Researcher: The target is an RNA-binding protein from Bacillaceae: MAGFDLQNSIINNIIKEERFVTVYTTKKGVPIRCKITGNDKFTLLLDVEGKQQLVFKSGISTISAGKQVIKF

The starting binder is a nanobody of 126 residues, numbered sequentially rather than by an antibody scheme: QVQLVESGGGLVQPGGSLRLSCAASGFTGVLRSFGAAGWFRQAPGQGLEAVAAINRDGDSTYYADSVKGRFTISRDNSKNTLYLQMNSLRAEDTAVYYCAAFKESVVVIDGDADYWGQGTLVTVSS

Predicted starting complex, target first:
Amino acid sequence: MAGFDLQNSIINNIIKEERFVTVYTTKKGVPIRCKITGNDKFTLLLDVEGKQQLVFKSGISTISAGKQVIKF
Amino acid sequence: QVQLVESGGGLVQPGGSLRLSCAASGFTGVLRSFGAAGWFRQAPGQGLEAVAAINRDGDSTYYADSVKGRFTISRDNSKNTLYLQMNSLRAEDTAVYYCAAFKESVVVIDGDADYWGQGTLVTVSS
């Protein structure tokens, strides 16, 4: 994935600022409204209404954080 | 119809190693049909903790911070088997370990998996 360090920096800033985002997965059309609570090489940790979910980045299409859009 | 059966648990000394296996059955290619699979554990009197997870293709993994560098998750789709290699075991790793499978690539950390095994006990004690 080109731009790994830049995307990681953006995601880590979203975590630090505790911003709400929308995660769009590659298989389902139902977006996930959440906060991102963790970021590693392959996964994001999500807080979905108090429940922790882990999503593999390989299964993410995009993340929308206001005007910012992160494509995977 | 889908079944997950863990094996490989037991008593081990601190610093030792153990390999857990999870055999998936039900139909041809059952393990590959899951979007993700993983291992969870529950110590006595504690909540369920996600330990490690792996995506369908086996090229992406997740590890809890408490086990990074010590545990390795892997899968063999031809044998419909998920593995957890546990090295440098500590007393804090004592728990019942459960195999879990998810139809999609989203893993629910709070233990809401689509399929569960029965669990295998790992005791780390000197």

Which part of the target are we looking at?

Modeller: The site combines strand residues T25, I32, T43, L45 and K51 through F56 with loop residues K27, K28, G29, F42, S58 and G59. Every structure and binding outcome here is a computed prediction, with no experimental measurement behind it. The starting nanobody, which the model cannot place reliably, is our first baseline, the running best against which a variant is judged.

Researcher: What does T61F in the binder's CDR2 do?

Modeller: It makes the nanobody more likely to bind, by the model, and becomes the baseline. There is no dependable picture of the threonine's contacts, but the new phenylalanine rests against target F42. Pairing two aromatic rings plausibly helps the binder settle in one place.

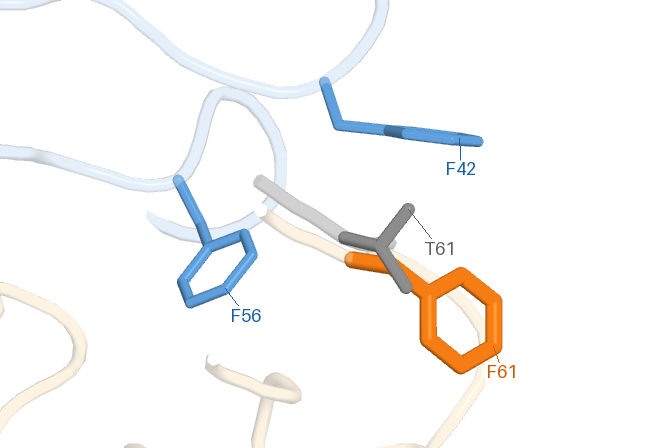
T61F with target F42 and F56; in the close-ups, the old side chain is gray, the new one orange and target residues blue. Dashes in these pictures mark polar contacts in a single prediction; some don't hold up in repeat predictions, and the text doesn't count them.

Researcher: And S105Q, in CDR3?

Modeller: The predicted chance of binding is about the same, so serine stays. Both residues form a backbone-to-backbone hydrogen bond with target F56. Glutamine also lies against target F56 and G59 and hydrogen-bonds to S58, but the cost of ordering a flexible side chain may cancel those gains.

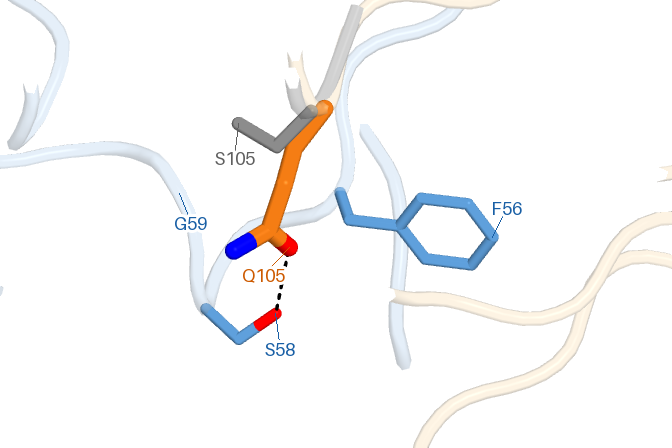
S105Q with target F56, S58 and G59.

Researcher: How does S60T in CDR2 fare?

Modeller: This variant is far less likely to bind, by the model, and is dropped. The serine sits against target F42 and F56, whereas with threonine the binder has no reliable placement. Threonine adds only a methyl group, but it branches right beside the backbone, where there may be little room.

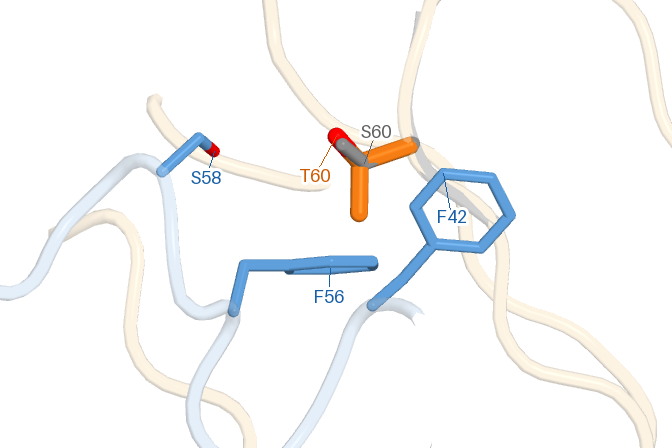
S60T laid onto the earlier design's pose, with target F42, F56 and S58.

Researcher: What about S105P/V108S, both in CDR3?

Modeller: Together they raise the modelled likelihood of binding, and both join T61F in the baseline. Proline keeps the backbone hydrogen bond with target F56 and nestles against T25, K27 and G59. At binder position 108, valine's packing against target Q53 gives way to a glancing contact with Q52 and Q53. Two hydrogen bonds also appear: a backbone-mediated one between binder K103 and target K27, and one from binder E104 to target T25. Proline may be shaping the loop, though this variant alone cannot apportion the credit.

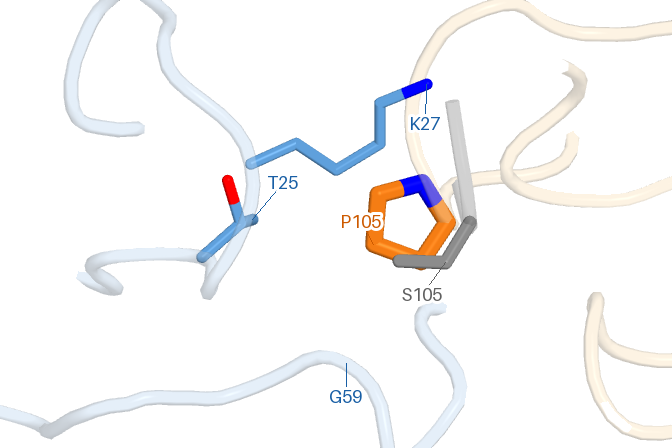
S105P with target T25, K27 and G59.

Researcher: What happens with the charge reversal R56E in CDR2?

Modeller: Binding becomes more likely, by the model, and R56E is carried forward. The arginine has no consistent partner on the target, while glutamate forms a salt bridge with target K27. Binder E104 gains a hydrogen bond to the target G29 backbone, and binder K103 loses its bond to K27. Offering that lysine a negative charge in place of a positive one is the likely benefit.

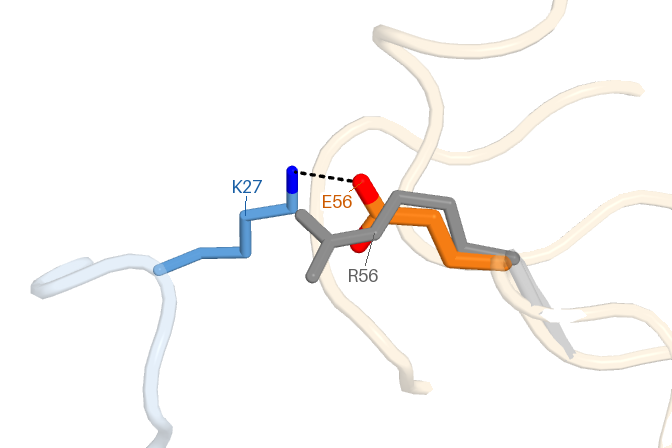
R56E with target K27.

Researcher: And S60A?

Modeller: The model finds it about as likely to bind as the baseline, which keeps its serine. Alanine contacts target F42 and F56 just as serine does, suggesting that the hydroxyl contributes little beside these rings.

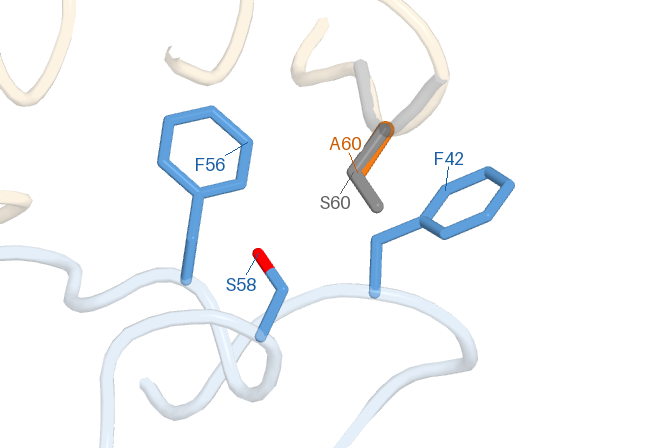
S60A with target F42, F56 and S58.

Researcher: What comes of I109L in CDR3?

Modeller: The variant is more likely to bind, by the model, and becomes the baseline. Either residue makes a backbone-to-backbone hydrogen bond with target Q52 and leans on Q52 and L54, so the contacts do not explain the gain. Leucine branches farther from the backbone and may simply fit more comfortably.

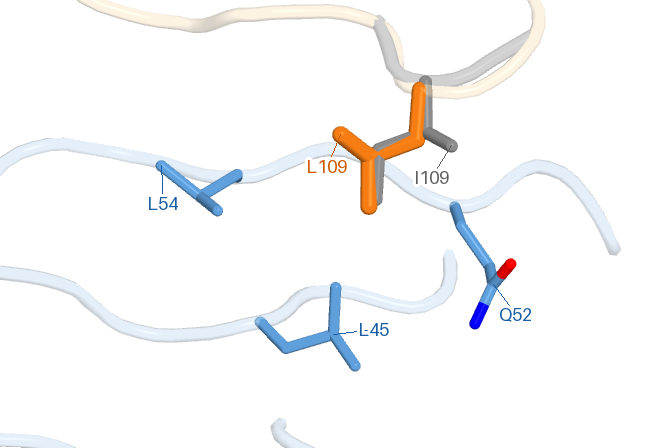
I109L with target L45, Q52 and L54.

Researcher: What if P105S restores the original serine?

Modeller: Predicted binding becomes far less likely, so proline stays. Serine retains the backbone bond with target F56 and the contact with G59, but loses the packing against T25 and K27. Binder E104 also loses its hydrogen bonds to target T25 and G29, although binder V107 gains contact with target L54. This isolates the proline's value, which probably lies both in its own packing and in holding its neighbour in position.

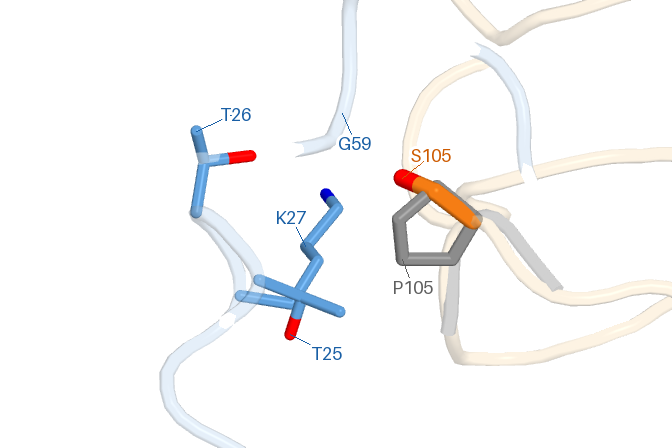
P105S with target T25, T26, K27 and G59.

Researcher: And alanine there, P105A?

Modeller: It too is far less likely to bind, by the model, and is set aside. Alanine keeps the backbone bond with target F56 and still meets G59, but gives up T25 and K27, and binder E104 loses its bond to target G29. A small nonpolar side chain apparently cannot replace the shape and rigidity of proline's ring.

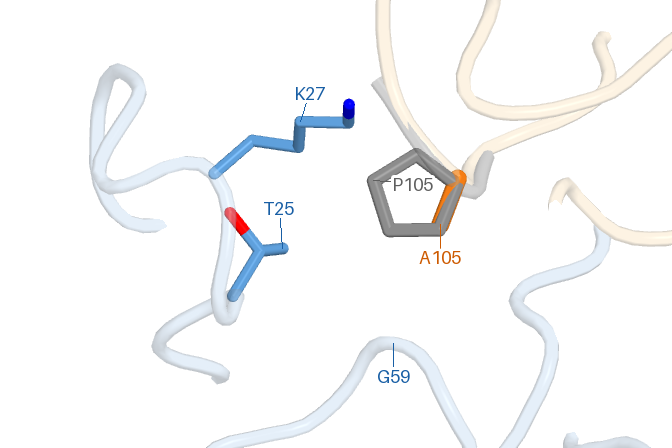
P105A with target T25, K27 and G59.

Researcher: How does S60F compare with the baseline?

Modeller: The modelled likelihood of binding is essentially unchanged, and serine remains. Phenylalanine keeps the contacts with target F42 and F56 and adds S58, while binder V107 picks up target L54. Since this large ring is tolerated, size alone cannot explain the threonine result. Branching at the beta carbon, which serine, alanine and phenylalanine all lack, is the more plausible cause.

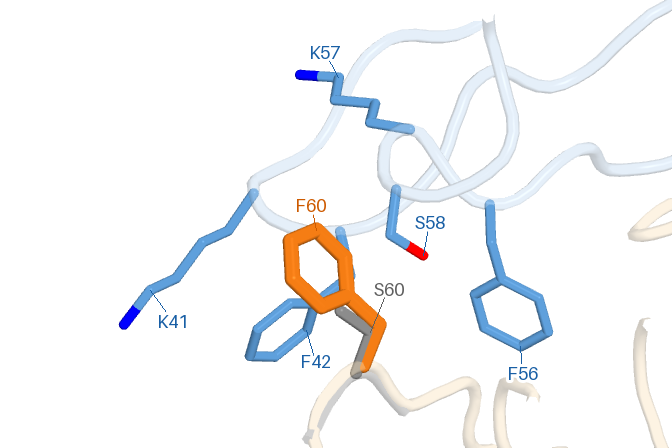
S60F with target K41, F42, F56, K57 and S58.

Researcher: What about K103R in CDR3?

Modeller: By the model, it leaves the nanobody about equally likely to bind, and it is not adopted. Lysine and arginine both merely graze target K27, so the substitution preserves the charge at a position with little direct contact.

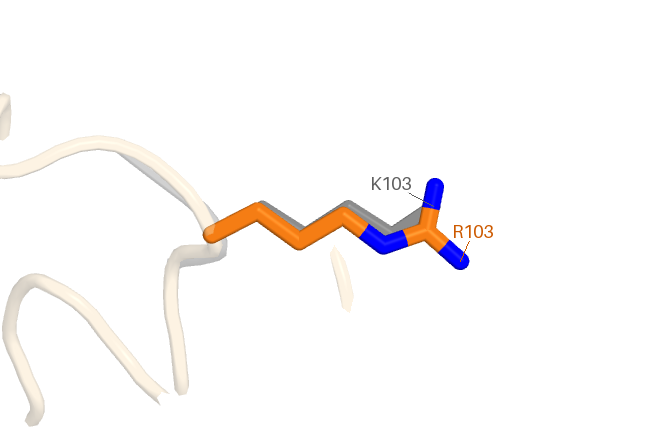
K103R, with no target residue near enough to be drawn.

Researcher: What does the double reversion P105S/S108V give?

Modeller: It gives a variant far less likely to bind, by the model, so the baseline stands. Binder position 105 keeps its backbone bond with target F56 and its contact with G59 but loses T25 and K27, and binder E104 loses its bond to target G29. Valine regains its packing against target Q53 without rescuing the design. P105S alone causes a large drop, so there is no need to blame the valine.

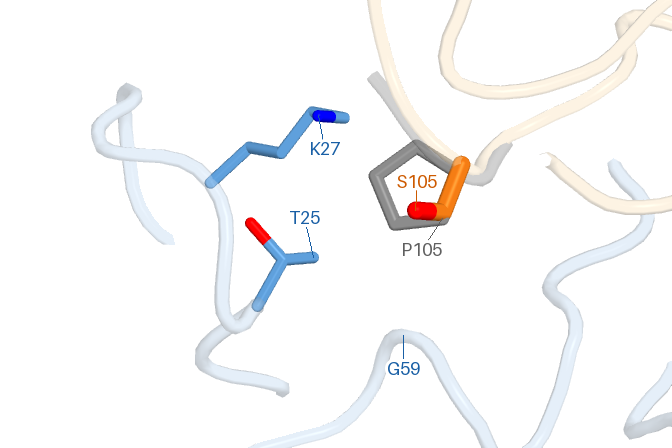
P105S, from the double substitution, with target T25, K27 and G59.

Researcher: And E104S in CDR3?

Modeller: The model rates it less likely to bind, and glutamate is retained. Glutamate hydrogen-bonds to target T25 and the G29 backbone, whereas serine only brushes K27 and K28. Binder V107 gains contact with target L54, which does not make up the difference. Serine is polar too, but seems too short to reach the glutamate's partners.

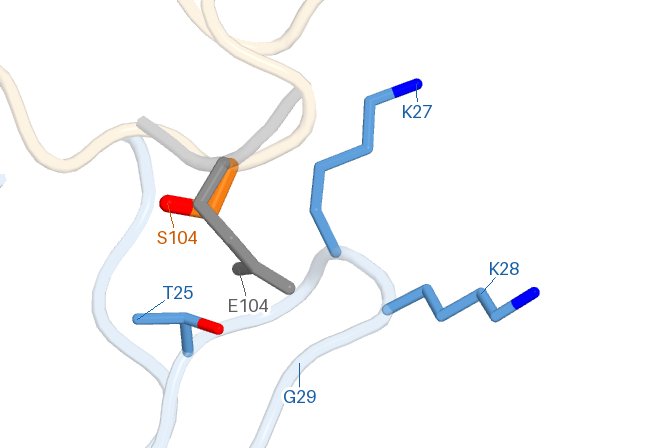
E104S with target T25, K27, K28 and G29.

Researcher: Over in CDR1, what does G35Y do?

Modeller: It lowers the predicted chance of binding, so glycine stays. Glycine has only a faint contact with target K27, while tyrosine lies against target F56 and hydrogen-bonds to its backbone. Binder V107 also gains target L54, and binder D110 bonds to the target Q52 backbone. However, binder A53 loses its contact with target F56, and binder E104 loses both hydrogen bonds. The bulky ring seems to make its contacts at the expense of more useful ones.

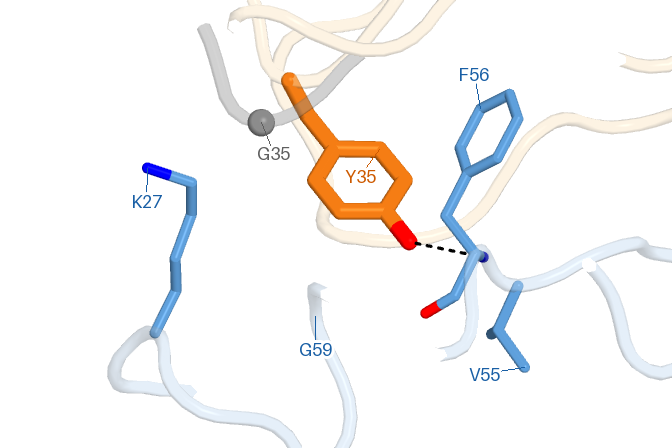
G35Y with target K27, V55, F56 and G59.

Researcher: How about S108Y in CDR3?

Modeller: That variant is less likely to bind, by the model, and is not kept. Serine only skims target Q52 and Q53, while tyrosine presses against Q53. The contacts do not account for the decline, though a large ring may be awkward in this stretch of the loop.

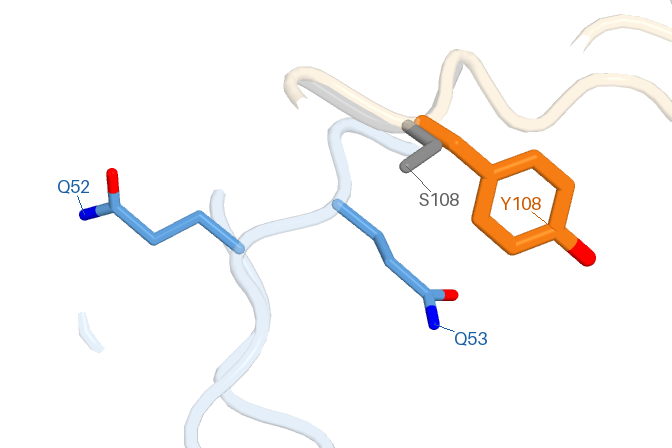
S108Y with target Q52 and Q53.

Researcher: And E104L/P105A?

Modeller: The model makes binding far less likely, and neither substitution is adopted. Leucine touches target V30 but cannot make glutamate's side-chain hydrogen bonds to T25 and G29. Alanine keeps the backbone bond with target F56 while losing proline's packing against T25, K27 and G59. Binder V107 gains target L54. Because P105A is very damaging by itself, leucine's share is uncertain.

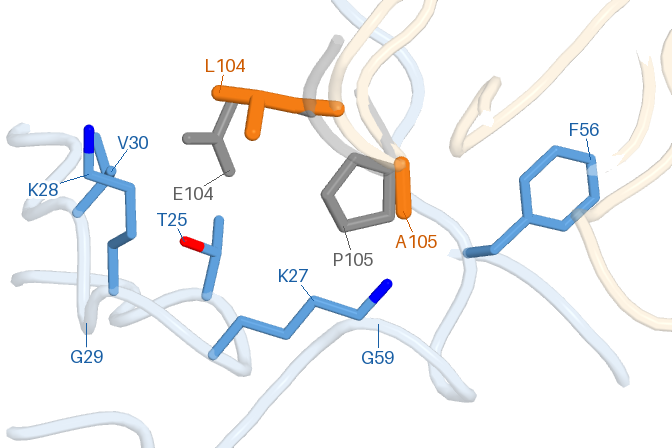
E104L/P105A with target T25, K27, K28, G29, V30, F56 and G59.

Researcher: Which design comes out best overall?

Modeller: The one carrying R56E/T61F/S105P/V108S/I109L. By the model, it is far more likely to bind than the starting nanobody, and its interface is predicted with confidence. Its sequence is: QVQLVESGGGLVQPGGSLRLSCAASGFTGVLRSFGAAGWFRQAPGQGLEAVAAINEDGDSFYYADSVKGRFTISRDNSKNTLYLQMNSLRAEDTAVYYCAAFKEPVVSLDGDADYWGQGTLVTVSS

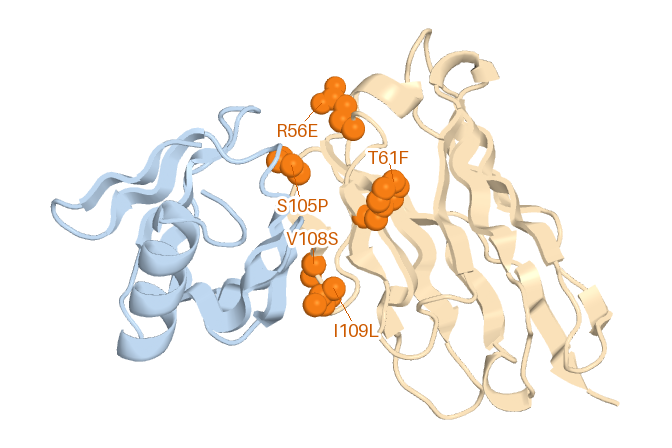
The whole final complex, with the target pale blue, the binder pale orange and the side chains that differ from the start as orange spheres.

Researcher: So what does this target want from a binder?

Modeller: The predictions favor a CDR3 that runs along the target's strand, with binder P105, V107 and L109 making backbone hydrogen bonds to target F56, L54 and Q52, respectively, and binder V106 resting against Q53 and V55. Proline is strongly preferred to serine or alanine at 105, and leucine to isoleucine at 109.

They also favor covering the target's hydrophobic patch. Binder F61 supplies an aromatic ring for target F42, binder Y62 meets target L54, and binder A36, A53, N55 and S60 gather around target F56. Two binder glutamates suit the region around the target's lysine-bearing loop: E56 pairs with K27, and E104 reaches T25 and the G29 backbone.

On the binder, the predictions argue against threonine at 60, tyrosine at 35 or 108, and shortening E104 to serine. Added contacts alone do not improve predicted binding, and they are a poor trade when they disturb the arrangement around binder E104 and P105.